Student: The target is the FtsX extracellular domain-containing protein from Actinoplanes, with this sequence: MVTLAGCGLFEESADERLARELDQHATFTVFMDDEATERQKSDVRAWLEKRPGITEITFEDRAAAAAKARKLFADEPEFLEYLNEDTLPESFRLRLENSAATREIRDTAAGKELEALPGVRQVVYPCTSVEECRKDNPFWPSPSPAQSAGGR

The starting antibody Fv is: VH: QVQLVQSGAEVKKPGSSVKVSCKASGYTFTNYYISWVRQAPGQGLEYLGYIEPEDAIANYNEKFKGRVTITADKSTSTAYMELSSLRSEDTAVYYCARHLVYNYYYSLSGVWGQGTMVTVSS VL: DVVMTQSPLSLPVTLGQPASISCRSSQSLVDSNGNNYLNWFQQRPGQSPRRLIYKASNRASGVPDRFSGSGSGTDFTLKISRVEAEDVGVYYCMQDLQLLITFGQGTKLEIK

The predicted pose of the binder on its target:
Amino acid sequence: MVTLAGCGLFEESADERLARELDQHATFTVFMDDEATERQKSDVRAWLEKRPGITEITFEDRAAAAAKARKLFADEPEFLEYLNEDTLPESFRLRLENSAATREIRDTAAGKELEALPGVRQVVYPCTSVEECRKDNPFWPSPSPAQSAGGR
Amino acid sequence: QVQLVQSGAEVKKPGSSVKVSCKASGYTFTNYYISWVRQAPGQGLEYLGYIEPEDAIANYNEKFKGRVTITADKSTSTAYMELSSLRSEDTAVYYCARHLVYNYYYSLSGVWGQGTMVTVSS
Amino acid sequence: DVVMTQSPLSLPVTLGQPASISCRSSQSLVDSNGNNYLNWFQQRPGQSPRRLIYKASNRASGVPDRFSGSGSGTDFTLKISRVEAEDVGVYYCMQDLQLLITFGQGTKLEIK
Repeated sequence: MVTLAGCGLFEESADERLARELDQHATFTVFMDDEATERQKSDVRAWLEKRPGITEITFEDRAAAAAKARKLFADEPEFLEYLNEDTLPESFRLRLENSAATREIRDTAAGKELEALPGVRQVVYPCTSVEECRKDNPFWPSPSPAQSAGGR
Repeated sequence: QVQLVQSGAEVKKPGSSVKVSCKASGYTFTNYYISWVRQAPGQGLEYLGYIEPEDAIANYNEKFKGRVTITADKSTSTAYMELSSLRSEDTAVYYCARHLVYNYYYSLSGVWGQGTMVTVSS
Repeated sequence: DVVMTQSPLSLPVTLGQPASISCRSSQSLVDSNGNNYLNWFQQRPGQSPRRLIYKASNRASGVPDRFSGSGSGTDFTLKISRVEAEDVGVYYCMQDLQLLITFGQGTKLEIK
């Protein structure tokens, strides 16, 4: 009821700050199958371009993902053993106008359509509200389990 | 030089709260998650949770949900762990550690804070 | 959650003799690229944990070659070929397949 924020502190509460950050940095990522074709990637981009809440679509190819990893983790050579053009997926990285726009995709038929598009490996959503971030945040999935007995 | 420096030891009464700080230096703070781990005397390591410091998004071990809050202040390169409703079994050394996250590859790095002893006693 | 179970929990060893510690996970730790997300940590008395082994079998930088790791999927082993006095401490397996990591109970290695 009575809050320090309402009593003239002129400071944003931790919850208010988190809510603002979630809206300002609203995003999700679409990871592509290793075997995704150029046609499949073009179709995914076209589908994303039709979403009214998406404000920016950035494609990150394997070389760009690997170069970014080498720059970020230059002093972690053991971690970089996982992060190269052979192991890193390609992705579409999305910016949205706010967290509600993210939920309008994630929580509706649109989200299921996106996951079902040929060439899509996984769609990853951060938490989209203070309540979600405090309850559960499956922000990043585990790496995919081994899928076949075949060689590499 | 890369390091994590934690706040000093604390003695707390049951039912109170403790907030431990973890100041990072020698690297770009927002490039790495910070994880929190504790160890009660004579017992094993227990994971509390992590924070992604750019957007201050945290997640917690189910055992501690409702009592633990992990935060970060990127302007001071400092992460914080607050544990409330303290009990005697919360007596432990609390550690922060760098947690490497890139896409869906993860690694808890070898960069750990020195530990903070929290003693909960009447 | 992935449950990590170590055996034994207490390991008295004579100096110069080998030691072996087992770790079992409740779920497979291998990904589609064949990488195992299993680590071994050493904690000497009064110190922060130190990583010895990553990816089940790779020694971390600066770790003596008397330490080795093996195993895949759900069953893993840490071996010390010849125990030295500085090896006293507690050894933990840990999975980082998931972002919410879990540790084994620890194995206390003592010189008898």

Tutor: Every structure and outcome here reflects a computed picture of the interface, and none is a laboratory measurement.

Student: I'll number each chain sequentially, with H: for heavy, L: for light and no prefix for the target. What does H:Y106F do?

Tutor: Predicted binding is about unchanged, so the starting design stays. In CDR-H3, the tyrosine lies against W140, P141 and P143 and hydrogen bonds to the P141 backbone. Phenylalanine lacks the hydroxyl and keeps only the P143 contact. Elsewhere, L:S32 loses its bond to S144, while H:N59 meets P138 and H:S109 bonds to E76. The hydroxyl appears dispensable.

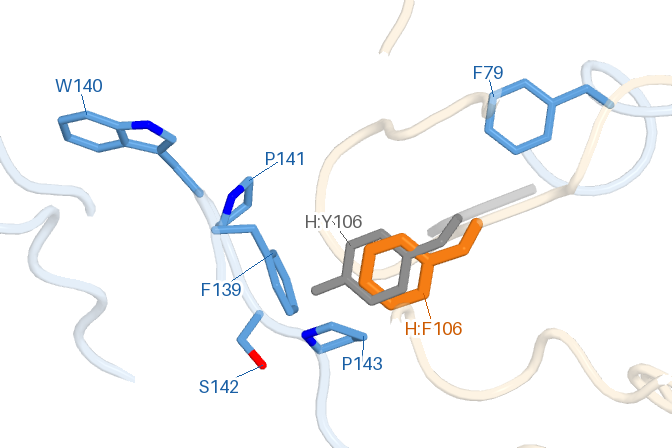
H:Y106F is shown with the old side chain in gray, the new one in orange and target residues, including W140, P141 and P143, in blue. Dashes in these pictures mark polar contacts in a single prediction; only those that persist from model to model count as bonds in the text.

Student: What about H:L100E, in the same loop?

Tutor: Predicted affinity falls. Leucine rests against F73, E76 and F79, whereas the glutamate variant cannot be placed reliably. A negative charge probably suits neither the two aromatic rings nor the acidic E76.

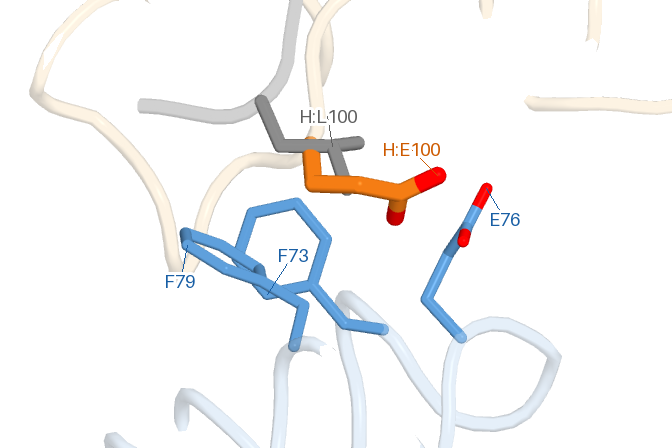
H:L100E is laid onto the earlier design's pose, beside target residues F73, E76 and F79.

Student: How does L:S32T compare?

Tutor: It scores about level with the start and is not kept. The CDR-L1 serine makes a backbone-to-backbone hydrogen bond with S144. Threonine has no lasting target contact, and H:Y105 also loses touch with F79. The S144 bond seems to contribute little.

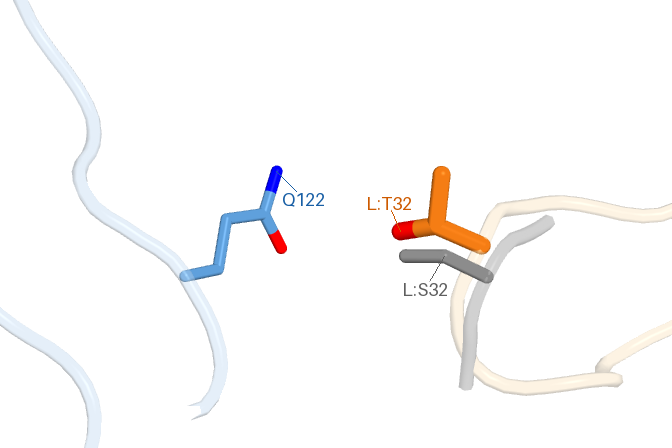
L:S32T is shown with target residue Q122, the old binder laid onto the new pose.

Student: And H:V101W?

Tutor: That replacement is predicted to impair binding. This CDR-H3 valine only grazes F73 and F79. Tryptophan's large double ring may crowd the loop, but the variant's pose is too uncertain to confirm that.

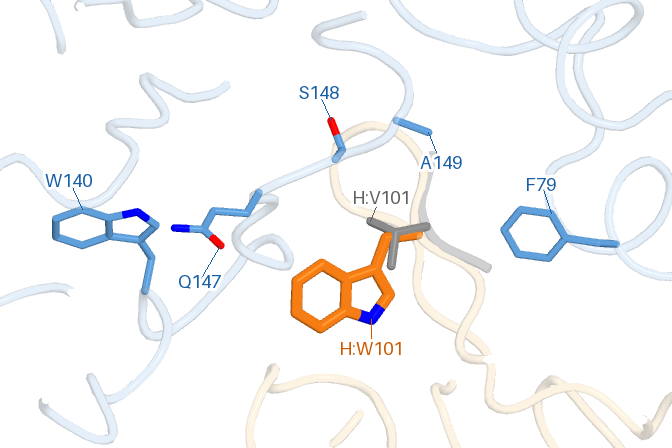
H:V101W is shown with target residues including F79, W140 and Q147.

Student: What happens with H:S109K?

Tutor: It scores below the starting design. The serine, also in CDR-H3, makes marginal contact with E76. Lysine could in principle pair with that acid, but no dependable pose emerges. Its length may be hard to accommodate, though the contacts leave the cause open.

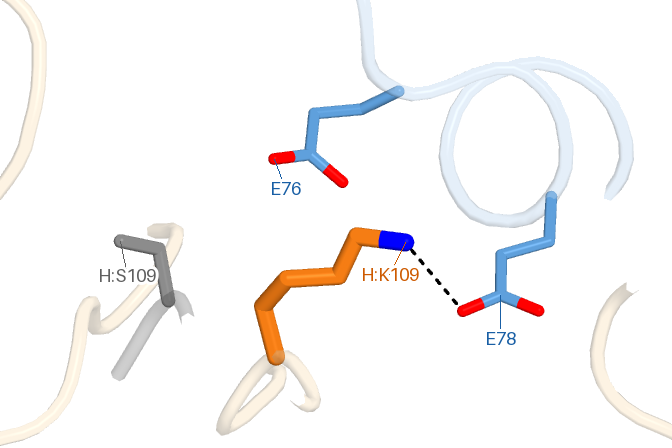
H:S109K is shown with target residues E76 and E78.

Student: How does H:Y102W+H:Y106W fare?

Tutor: Predicted binding is reduced. H:Y102 nestles among A65, K68, A69, L72, F73, F79, L83 and L88, and hydrogen bonds to the A65 backbone. H:Y106 lies along W140, P141 and P143. With both tryptophans, the binding arrangement is unresolved. The mostly hydrophobic pocket around H:Y102 may be too snug for a larger ring, but neither replacement can be blamed individually.

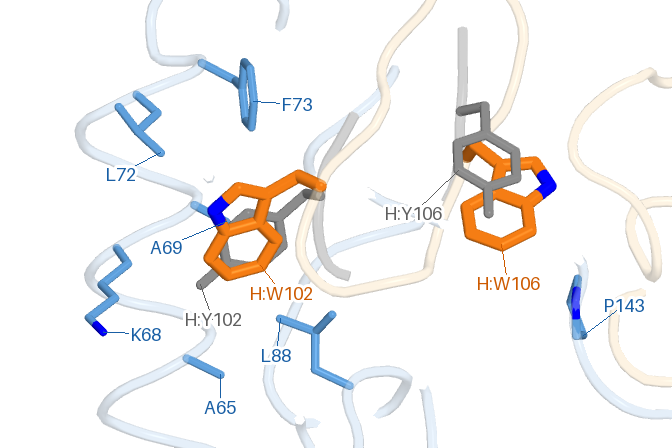
H:Y102W+H:Y106W is shown with target residues including A65, L72, F73 and P143.

Student: What about H:Y102L alone?

Tutor: Predicted affinity drops relative to the start, and the pose is uncertain. Leucine is hydrophobic, but it has neither tyrosine's broad ring nor a hydroxyl to offer A65. This suggests that the pocket calls for a particular shape as well as a nonpolar surface.

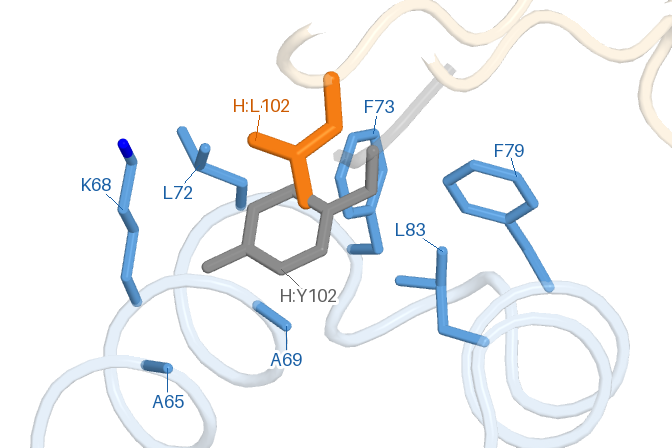
H:Y102L is shown with target residues including A65, A69, L72, F73 and F79.

Student: And H:Y105F+H:Y106D?

Tutor: The pair is predicted to impair binding and gives no trustworthy pose. In CDR-H3, H:Y105 contacts F79, L83 and L88 and bonds to the T87 backbone. Phenylalanine removes its hydroxyl, while aspartate puts a charge where H:Y106 met tryptophan and proline rings. Either change could contribute.

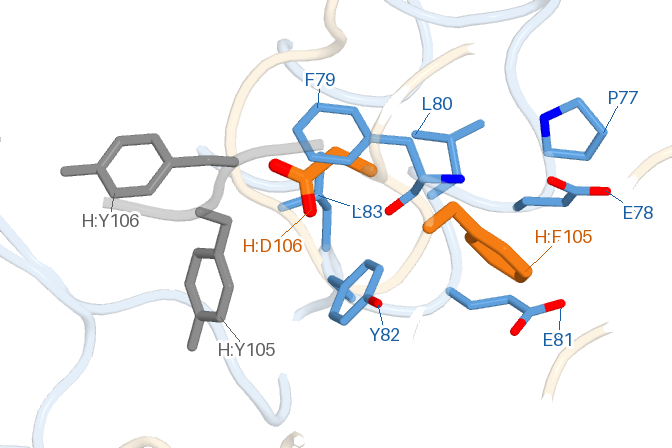
H:Y105F+H:Y106D is laid onto the earlier design's pose, with target residues including F79, Y82 and L83.

Student: What does L:Y37V do?

Tutor: Predicted binding is improved, making this the best design so far. The CDR-L1 tyrosine touches Y82 and P143, and valine retains only Y82. L:D31 gains a hydrogen bond to Y82, perhaps because the smaller side chain lets that ring settle differently. However, H:Y104 loses its P89 contact and R121 bond, and H:Y105 loses its T87 bond, so the contacts do not fully explain the gain.

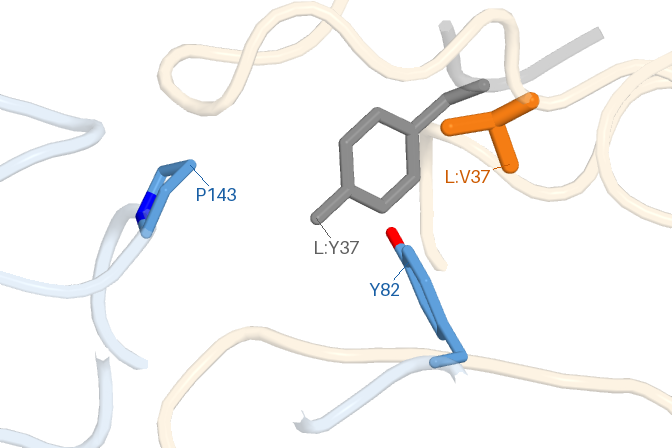
L:Y37V is shown with target residues Y82 and P143.

Student: With L:Y37V in place, how does H:Y106P fare?

Tutor: It scores far below the best design so far. Here the tyrosine bonds to the P141 backbone, while the proline variant has no reliable placement. Phenylalanine gives up that bond at little cost in the starting design, so the likelier problem is that proline restricts the backbone of CDR-H3. Losing the aromatic ring may also matter.

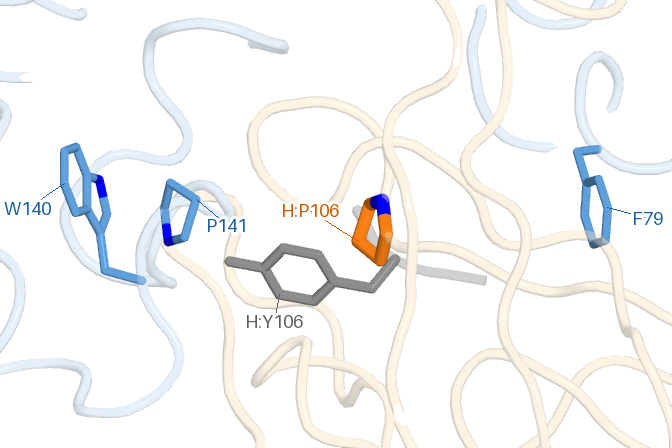
H:Y106P is shown with target residues F79, W140 and P141.

Student: What about H:D55Y, in CDR-H2?

Tutor: Predicted affinity rises, and the replacement is kept alongside L:Y37V. Aspartate sits near E21, another negative charge. Tyrosine instead lies against E21 and W140, plausibly trading repulsion for useful packing. The pose also shifts: H:K65 meets D136, and H:Y105 contacts L88 and regains its T87 bond. Meanwhile, the bonds from H:Y50 to N137 and H:Y106 to P141 disappear, as does the contact between H:Y104 and P143. The benefit may therefore extend beyond the replaced residue.

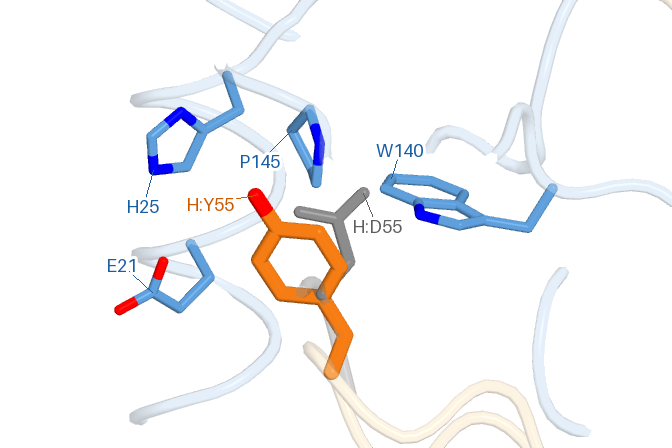
H:D55Y is shown with target residues E21, H25, W140 and P145.

Student: How does H:H99G compare?

Tutor: Predicted binding is probably reduced, so histidine stays. Neither residue holds a steady contact with the target. Elsewhere, H:E54 gains a salt bridge to R17, and the backbones of H:Y55 and H:A56 bond to R134. Against that, H:K65 leaves D136, and the bonds from H:Y105 to T87 and L:Y54 to E81 are lost. Glycine may loosen CDR-H3, an indirect effect the contacts cannot establish.

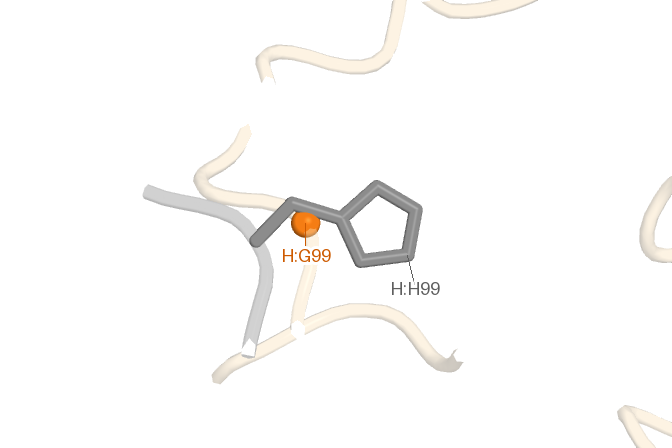
H:H99G is shown with no target residue close enough to be drawn.

Student: And H:E54F?

Tutor: It is predicted to improve binding and joins the best design so far. This CDR-H2 glutamate has no consistent partner on the target, whereas phenylalanine rests against H25. H:E52 also meets F139, H:I57 reaches L18, and L:K55 bonds to the E81 backbone. As at the neighboring position, an aromatic ring seems to suit this helix better than an acid.

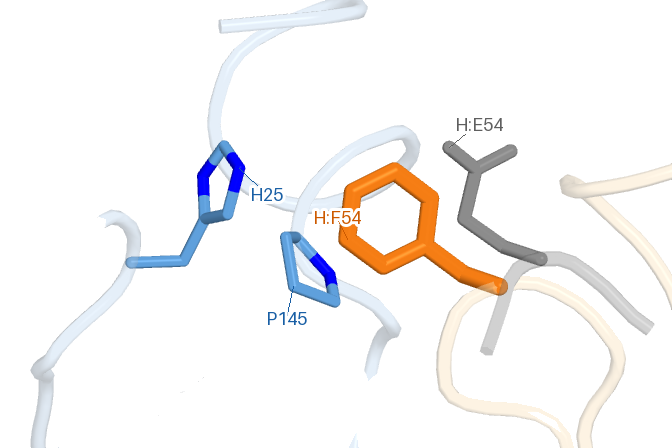
H:E54F is shown with target residues H25 and P145.

Student: What happens with H:Y32N+H:Y104F?

Tutor: This variant scores above the best design so far, and both replacements are kept. In CDR-H1, H:Y32 bonds to the L72 backbone and leans on F73, while asparagine only brushes F73. In CDR-H3, H:F104 keeps the tyrosine's contacts with F31 and V124 and adds F139, which H:E52 no longer touches. H:F54 also reaches A146, and the H:Y102 backbone bonds to S142. Dropping the hydroxyl may suit the nonpolar surroundings of H:F104, but the gain belongs to the pair, since neither replacement appears alone.

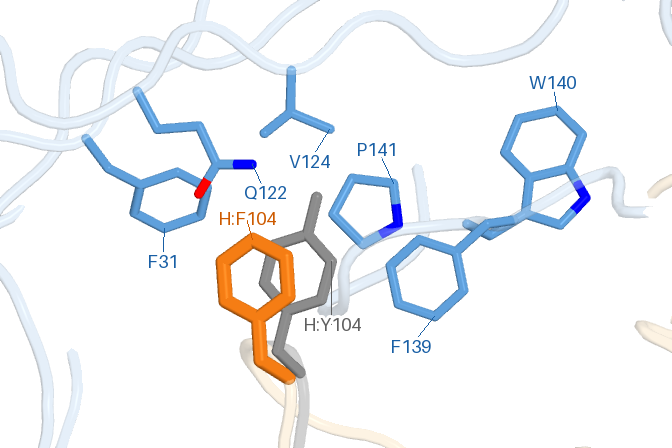
H:Y104F is shown with target residues including F31, V124 and F139.

Student: Which design comes out best overall?

Tutor: The one carrying L:Y37V+H:D55Y+H:E54F+H:Y32N+H:Y104F, whose predicted binding is far better than the start's and whose interface is modelled with confidence. Its sequence is: VH: QVQLVQSGAEVKKPGSSVKVSCKASGYTFTNNYISWVRQAPGQGLEYLGYIEPFYAIANYNEKFKGRVTITADKSTSTAYMELSSLRSEDTAVYYCARHLVYNFYYSLSGVWGQGTMVTVSS VL: DVVMTQSPLSLPVTLGQPASISCRSSQSLVDSNGNNVLNWFQQRPGQSPRRLIYKASNRASGVPDRFSGSGSGTDFTLKISRVEAEDVGVYYCMQDLQLLITFGQGTKLEIK

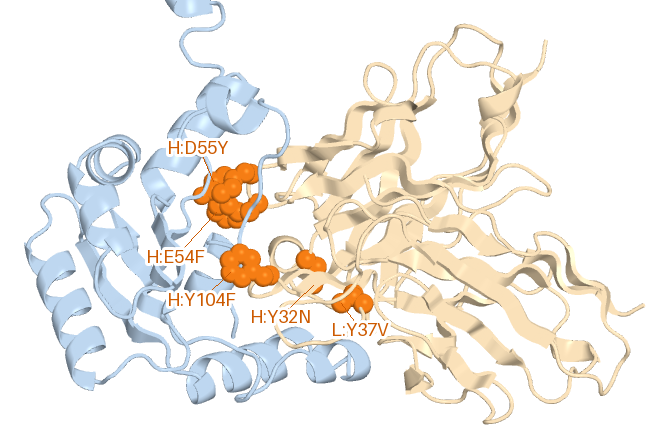
The whole final complex is shown with the target in pale blue, the binder in pale orange and the side chains that differ from the start as orange spheres.

Student: So what does this target want from a binder?

Tutor: The predictions favor a hydrophobic, largely aromatic CDR-H3 at the center. H:L100, H:Y102 and H:Y105 cover the patch formed by F73, F79, L83 and L88, with the tyrosines also bonding to the backbones of A65 and T87. H:F104 meets F31, V124 and F139. At H:106, tyrosine and phenylalanine do about equally well in the starting design.

In CDR-H2, they favor aromatic rings over acids at H:54 and H:55, facing the helix bearing E21 and H25. At L:37, the smaller valine is preferred to tyrosine. Polar contacts complete the modelled interface, with H:R98 pairing with D75 and E76, H:K74 with E21, and the light chain bonding to E78 and E81.

They disfavor an acid at H:100, tryptophan at H:101, leucine at H:102, lysine at H:109, probably glycine at H:99, and above all proline at H:106.